The target was a thioredoxin domain-containing protein from the Parcubacteria group, possibly one domain of a longer chain. Thioredoxin-like folds are best known for thiol-disulfide chemistry. The binder was a nanobody. Numbering ran sequentially along each chain, not by an antibody scheme.

Target sequence: MTIMKIIKFTALWCADCIVMRKTWVEISETFPQLEIEEYDFDEHEDVLKNYDVKKVPLTIFLDAEGNEVLRLEGMQNKKDLMEIIEQNLK

Starting nanobody: QVQLVESGGGLVQAGGSLRLSCAASGATSGLLNMTWFRQAPGKEREFVAAVLVSSGSTTYLPSVKGRFTISRDNAKNTVYLQMSSLKPEDTAVYYCGGLVYDESGEIPFQQYWGQGTQVTVSS

Folding the sequences together gives this model.
Amino acid sequence: MTIMKIIKFTALWCADCIVMRKTWVEISETFPQLEIEEYDFDEHEDVLKNYDVKKVPLTIFLDAEGNEVLRLEGMQNKKDLMEIIEQNLK
Amino acid sequence: QVQLVESGGGLVQAGGSLRLSCAASGATSGLLNMTWFRQAPGKEREFVAAVLVSSGSTTYLPSVKGRFTISRDNAKNTVYLQMSSLKPEDTAVYYCGGLVYDESGEIPFQQYWGQGTQVTVSS
């Protein structure tokens, strides 16, 4: 399964989201072929409903056709996240 | 806000060359990368090339590697895609992208896109 796009949901009050920001900078630099979109949990009611977003941080992986292929709820460590991306990116 | 403006598209015969340009303006502090994507009619948008702002490192779609060269102007915030040995399969609208990280914003990661420029490669 090949991922092409990541949709992230975060919030300013979400401490885990803030902690993960440096990891996301590294991901964007390591995998510039990935499109990364970020949405505020307290905004974007339509997007939240479309993806059934319950809490943050939330990371959704989409394939080239826009289909959800993986969903990661909560805090992720850098190593695990980088491995998941590397194994599914092609 | 960042604005991205592409130029340089056009009609060219197979085997020919084109150079695309993308100028970024506005709040460009925090640009992490500048990218080229393309979309042919009825097809999914696909990644073509990227350059990292911090290191200058480049990444390419395998099918264009060796034919296309992405570069960033020393004058800043302008990226080029030199396309050579063009094939009809390269026909698409080419979009410039830029990912900005702004730690002070409500949404720190913001993806910007240009309007696109048409490249048509005739056989």
């Amino acid at each position: 399964m090949t991922i092409m796009k990541i949709i992230k949901f975060t919030a300013l009050w979400c401490a885990d989201c803030i902690v993960m920001r440096k990891t996301w900078v590294e991901i964007s630099e390591t995998f510039p072929q990935l499109e990364i979109e970020e949405y505020d949990f307290d905004e974007h009611e339509d997007v939240l409903k479309n993806y059934d977003v319950k809490k943050v941080p939330l990371t959704i992986f989409l394939d080239a056709e826009g289909n959800e292929v993986l969903r990661l709820e909560g805090m992720q460590n850098k190593k695990d996240l980088m491995e998941i991306i590397e194994q599914n990116l092609k | 806000q960042v604005q991205l403006v592409e130029s340089g598209g056009g009609l060219v015969q197979a085997g020919g060359s084109l150079r695309l340009s993308c100028a970024a303006s506005g709040a460009t502090s925090g640009l992490l990368n500048m990218t080229w994507f393309r979309q042919a009619p009825g097809k999914e948008r696909e990644f073509v090339a990227a350059v990292l702002v911090s290191s200058g490192s480049t990444t390419y779609l395998p099918s264009v590697k060796g034919r296309f060269t992405i570069s960033r102007d020393n004058a800043k915030n302008t990226v080029y895609l030199q396309m050579s040995s063009l094939k009809p399969e390269d026909t698409a609208v080419y979009y410039c992208g830029g990912l900005v990280y702004d730690e002070s914003g409500e949404i720190p990661f913001q993806q910007y896109w240009g309007q696109g420029t048409q490249v048509t490669v005739s056989s």

Every structure and every outcome below was computed, and nothing was measured at the bench.

The site combined a helix carrying R21, W24, V25, S28 and E29 with a loop at P32 and Q33 and a strand running from E35 to D40. It offered greasy patches (W24, V25, P32, I36) beside a dense row of acids (E35, E37, E38, D40), with R21 as a basic spot. In the starting model, CDR3 covered the helix and strand, CDR2 sat over E29 and P32, and framework residues reached Q33, E35 and A64.

Variant 1: N33G + T59D + L99Y

Three replacements were made in the starting design. N33 (CDR1) lightly touched S28 and P32 of the target, T59 (CDR2) grazed P32 and Q33, and L99 (CDR3) brushed S28 and I36. The variant scored far below the starting design, which remained the best design so far. The model gave no dependable placement, so there were no new contacts to read. T59D may have sat poorly near an acid-rich surface, but the three effects could not be separated.

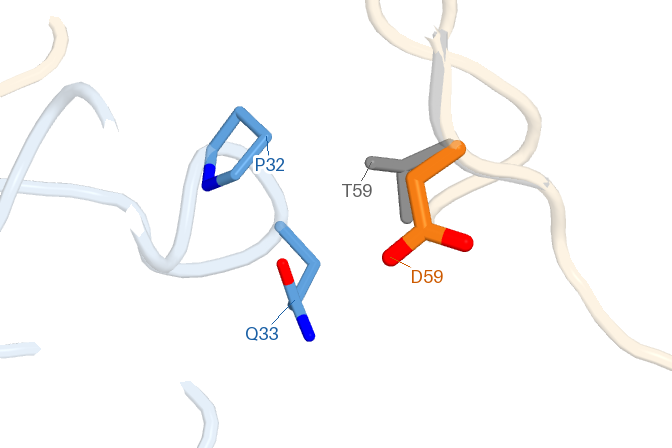
T59D near target residues P32 and Q33, with the old side chain in gray, the new one in orange and the target in blue; the variant is laid onto the earlier design's pose. Only one of the repeated predictions is pictured each time, with dashes for its possible hydrogen bonds; the text follows the consensus of the predictions, so the two can differ.

Variant 2: Y101W

Y101, in CDR3, packed against R21 and V25 on the target's helix. Tryptophan kept an aromatic ring but made it larger. By the model, this variant was much less likely to bind, and the starting design was kept. No reliable pose came back. The extra bulk may not have fitted against the helix, though the contacts could not confirm it.

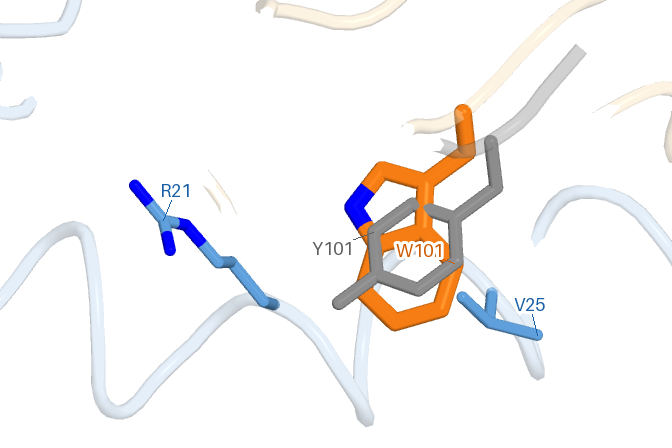
Y101W near target residues R21 and V25.

Variant 3: N33S

This replacement tested position 33 alone. N33 made only light contact with S28 and P32, and serine offered a shorter polar side chain. The variant was expected to reduce affinity sharply, so the starting design stayed in place. Its pose was too uncertain to interpret. Serine's shorter reach is a possible reason, but such light contacts did not explain so large a drop.

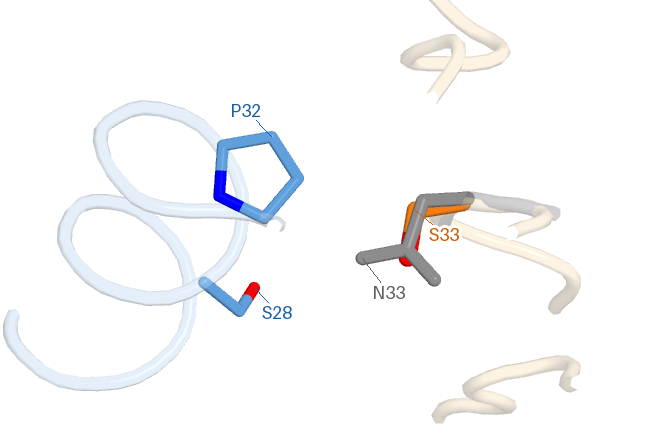
N33S near target residues S28 and P32, with the variant laid onto the earlier design's pose.

Variant 4: L52M

L52, in CDR2, packed on E29 and P32. Methionine is also hydrophobic, but unbranched and more flexible. The variant scored far above the starting design and became the best design so far.

M52 still packed on E29 and P32. Elsewhere, F37 gained packing on Q33, T59 on P32 and E103 on V25. E106 lost its packing on L12 and moved away from D40 and E43, whose negative charges matched its own. The more flexible side chain may have let the interface resettle, since the direct contacts at position 52 did not account for the gain.

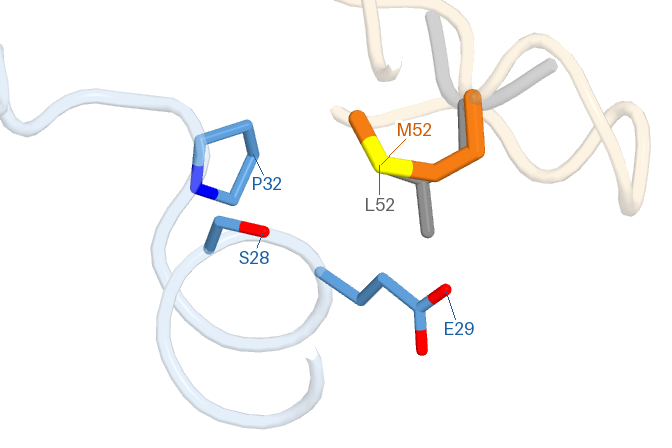
L52M near target residues S28, E29 and P32.

Variant 5: F109N

F109, in CDR3, packed on K8, W24, S28, I36, E37 and E38, and its backbone hydrogen-bonded to E38, including that residue's own backbone. Asparagine is smaller and polar. The model rated this variant much less likely to bind than the L52M design, which was retained. No trustworthy arrangement emerged. The likely reason is the loss of a large hydrophobic ring from a patch that included W24 and I36.

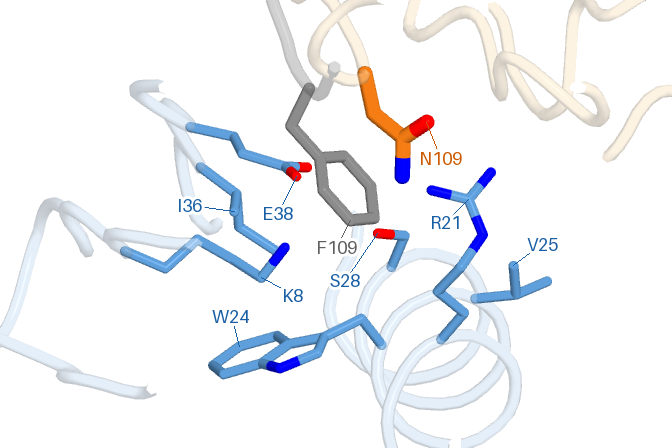
F109N near target residues K8, R21, W24, V25, S28, I36 and E38.

Variant 6: N33F

Position 33 was changed again, this time to a large, nonpolar aromatic. N33 still only skimmed S28 and P32. The variant scored far below the best design so far, and the L52M design carried on. The complex could not be placed with confidence. Phenylalanine's side chain cannot hydrogen-bond, which may have counted against it beside S28, but this remained a guess.

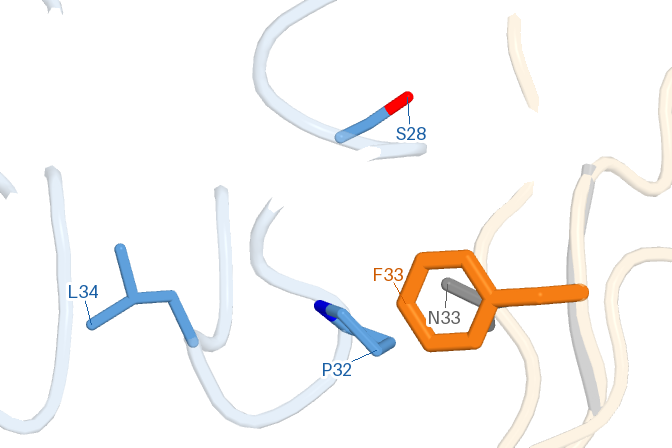
N33F near target residues S28, P32 and L34, with the variant laid onto the earlier design's pose.

Variant 7: Y101K

Y101 again packed on R21 and V25. Lysine replaced its ring with a flexible, positively charged chain. This was expected to reduce affinity severely, and the L52M design remained the best. The model offered no firm pose. Lysine brought a positive charge close to R21, itself positive, so repulsion is a reasonable inference.

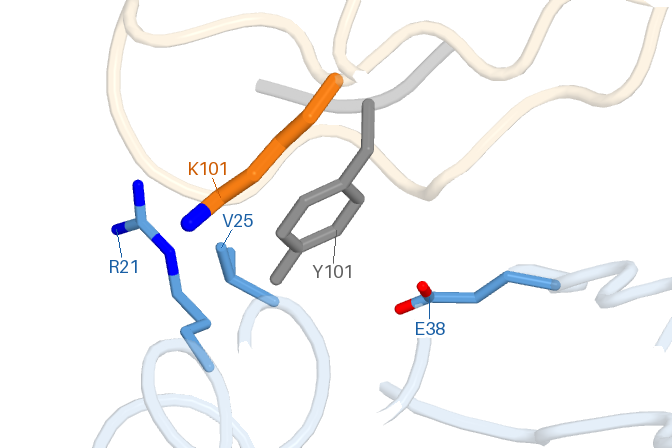
Y101K near target residues R21, V25 and E38.

Variant 8: P108L

P108, in CDR3, packed on E38. Leucine is also hydrophobic but has a longer side chain. The variant scored above the L52M design, a plain gain, and replaced it as the best design so far.

L108 kept the contact with E38 and added packing on Y39 and D40. Its longer side chain probably covered more of this strand.

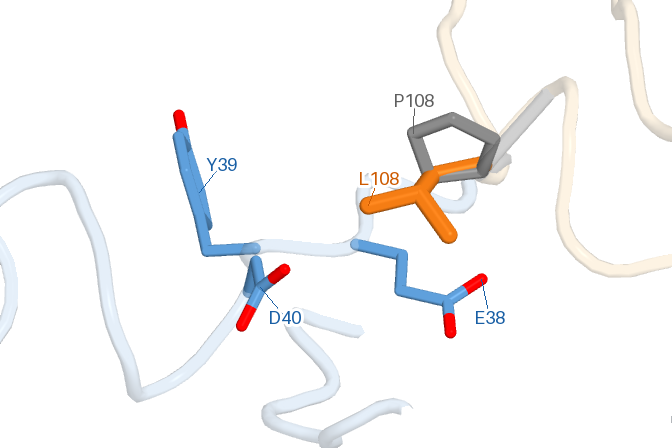
P108L near target residues E38, Y39 and D40.

Variant 9: L99M + Y101D + G105N

All three replacements lay in CDR3. L99 lightly touched S28 and I36, Y101 now packed on V25, and G105 made slight contact with L12 and R21. Together they were expected to reduce affinity heavily, so the design with L52M and P108L stayed. The model did not settle on a pose. Swapping the tyrosine ring for a small acid may have contributed, but this variant could not isolate it.

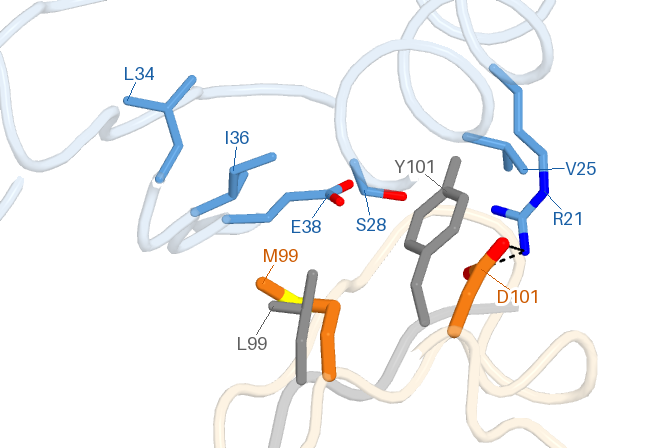
Y101D and L99M near target residues R21, V25, S28, L34, I36 and E38.

Variant 10: L99Y

Here the tyrosine at position 99, part of variant 1, was tried alone. L99 still had only light contact with S28 and I36. By the model, the variant was far less likely to bind, and the best design so far did not change. Its placement was unreliable. Tyrosine is bulkier and more polar than leucine, which may have suited the space beside I36 poorly.

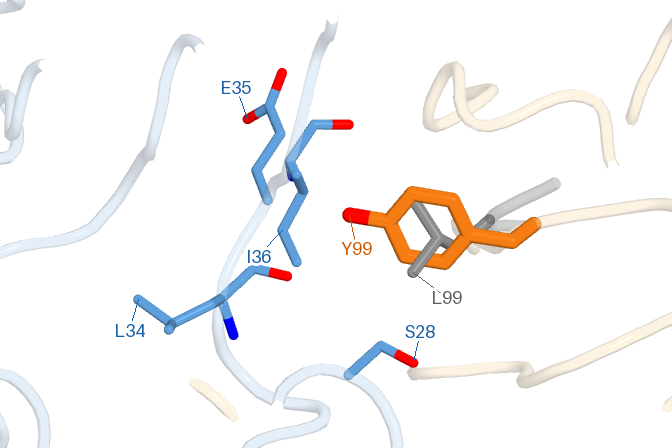
L99Y near target residues S28, L34, E35 and I36, with the variant laid onto the earlier design's pose.

Variant 11: L99Y + L108V + F109L

L99Y returned with two neighboring replacements. L99 brushed S28 and I36, L108 packed on E38, Y39 and D40, and F109 packed on K8, W24, S28, I36, E37 and E38 while its backbone bonded to E38. The variant scored far below the best design so far, which was kept. No usable pose resulted. Because L99Y had already brought a large predicted loss alone, this result said little about L108V or F109L.

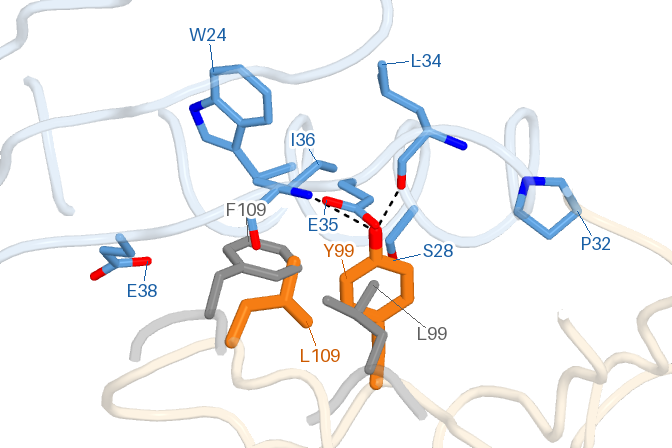
F109L and L99Y near target residues W24, S28, P32, L34, E35, I36 and E38.

Variant 12: E103D

E103, in CDR3, formed a salt bridge with K22, packed on V25 and hydrogen-bonded to R21 through its backbone. Aspartate kept the negative charge on a shorter side chain. The score was essentially level with the best design so far, and the replacement was not carried forward.

D103 kept the salt bridge with K22 and packed on R21, but no longer packed on V25. The retained charge probably explains why the prediction hardly moved.

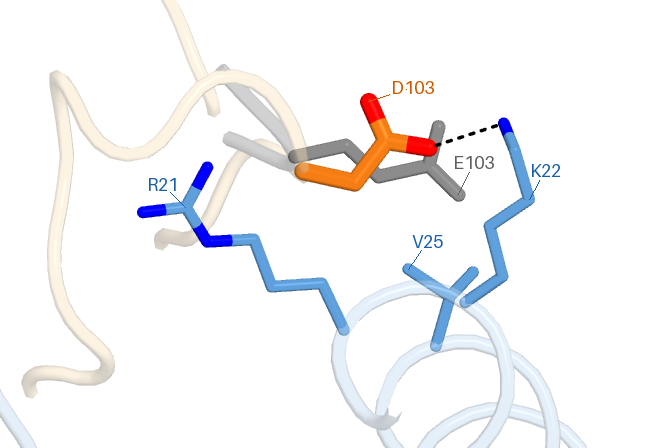
E103D near target residues R21, K22 and V25.

Variant 13: F109K

F109 still packed on K8, W24, S28, I36, E37 and E38, with its backbone bonded to E38. Lysine put a positive charge near two acids, but also near K8. The variant was expected to reduce affinity greatly, and the earlier design held its place. The model found no dependable pose. Any attraction to the acids apparently did not make up for losing the hydrophobic ring.

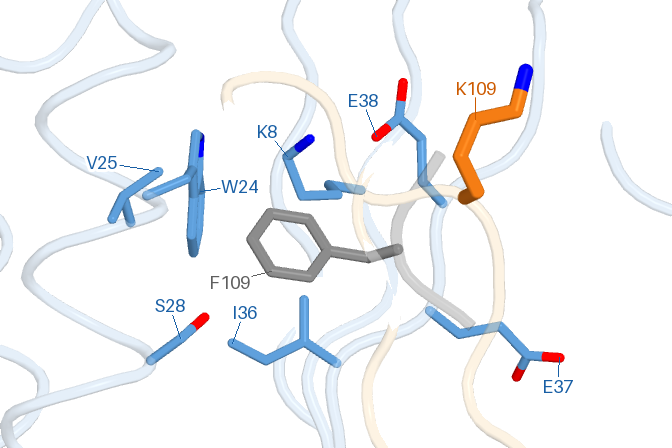
F109K near target residues K8, W24, V25, S28, I36, E37 and E38.

Variant 14: N33H + G105N + E106Y

N33 lightly touched S28 and P32, G105 had slight contact with L12 and R21, and E106 had no lasting contact with the target. The combined variant scored above the best design so far, a plain gain, and took its place.

H33's side chain hydrogen-bonded to the backbone of S28, and the residue packed on P32. Y106 packed on L12 and hydrogen-bonded to D40, while N105 made no stable contact. Elsewhere, E103 gained packing and a salt bridge with R21, and F109 gained packing on V25. T59 lost packing on P32, E103 lost V25, and S104 lost a backbone bond to R21. A neutral tyrosine probably suited the surroundings of D40 better than an acid, but the gain belonged to the set.

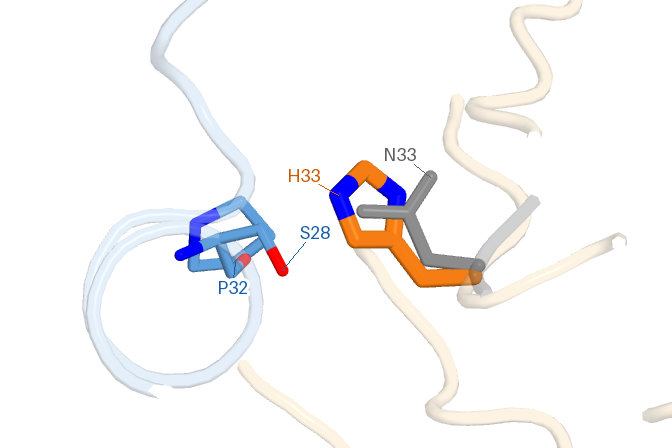
N33H near target residues S28 and P32.

Variant 15: S54L + T59N + F109W

S54 and T59, both in CDR2, lightly touched E29 and P32 respectively. F109 packed on W24, V25, I36 and E38, with its backbone bonded to E38. The variant was rated much less likely to bind, so the variant 14 design was retained.

L54 had no stable contact, while N59 packed on P32. W109 kept the backbone bonds and packed on K8, W24, V25, S28, I36, E37 and E38. Y106 lost its bond to D40, and L108 its packing on D40. Those losses seemed too small to explain the fall, and no single replacement could be blamed.

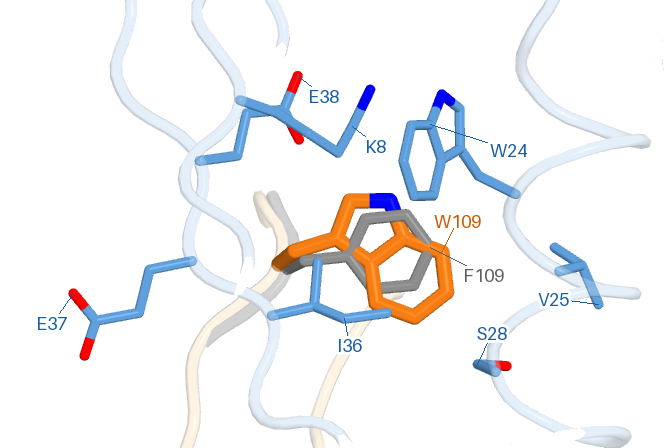
F109W near target residues K8, W24, V25, S28, I36, E37 and E38.

Variant 16: F109L

The last replacement tested leucine alone at position 109, where F109 packed on W24, V25, I36 and E38 and its backbone bonded to E38. The variant scored far below the best design so far, which again stayed unchanged.

L109 kept a backbone hydrogen bond to E38, but lost the backbone-to-backbone bond and all steady packing. Leucine is hydrophobic but smaller and not aromatic, so it probably could not fill the ring's role.

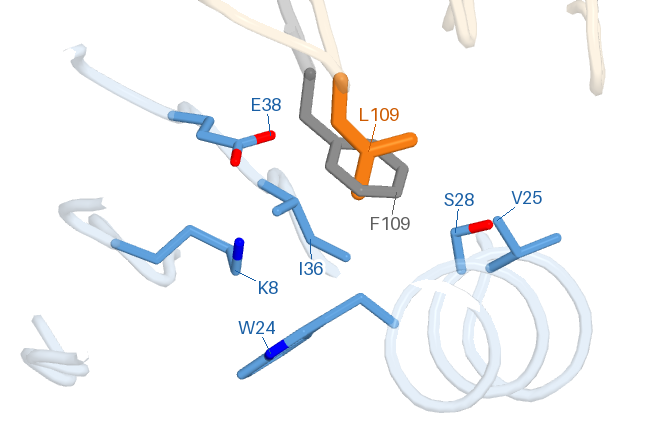
F109L near target residues K8, W24, V25, S28, I36 and E38.

The design from variant 14 was therefore the overall best. It carried N33H, L52M, G105N, E106Y and P108L, and was predicted to be far better than the starting design, with a confidently modeled interface.

Final nanobody: QVQLVESGGGLVQAGGSLRLSCAASGATSGLLHMTWFRQAPGKEREFVAAVMVSSGSTTYLPSVKGRFTISRDNAKNTVYLQMSSLKPEDTAVYYCGGLVYDESNYILFQQYWGQGTQVTVSS

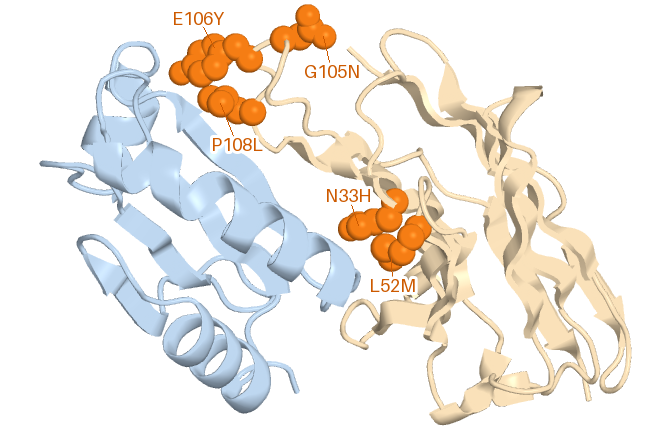
The whole final complex, with the target in pale blue, the binder in pale orange and the side chains that differ from the start as orange spheres.

What this target wants from a binder

The predictions favored a large aromatic at the center of CDR3. F109 filled the patch around W24, V25, I36 and E38, and asparagine, lysine and leucine each fell far short there alone. Tryptophan failed only in company, so its own effect is unknown. Position 101 favored tyrosine against V25, with both a larger ring and a lysine predicted to be much worse. At position 99, leucine beside I36 was preferred to tyrosine, while methionine was never tested alone.

Around P32, a flexible hydrophobic residue at position 52 was favored. Position 33 appeared to want a polar side chain able to reach S28's backbone. Histidine did so within a successful set, while serine and phenylalanine did poorly alone.

Along the acidic strand, leucine at position 108 was favored over proline, and tyrosine at 106 gave D40 a neutral partner, though its separate contribution is unproven. An acid at position 103 suited the basic R21 and K22, with glutamate and aspartate nearly equal. In the framework, R45 paired with E35 and W113 hydrogen-bonded to it, while F37 and F47 packed near Q33. None of these four was varied.

The predictions advise against shrinking or charging position 109, putting lysine at 101 beside R21, or enlarging position 99 to tyrosine. Placing acids next to D40 also looks unwise, though that rests on charge and on a combined variant.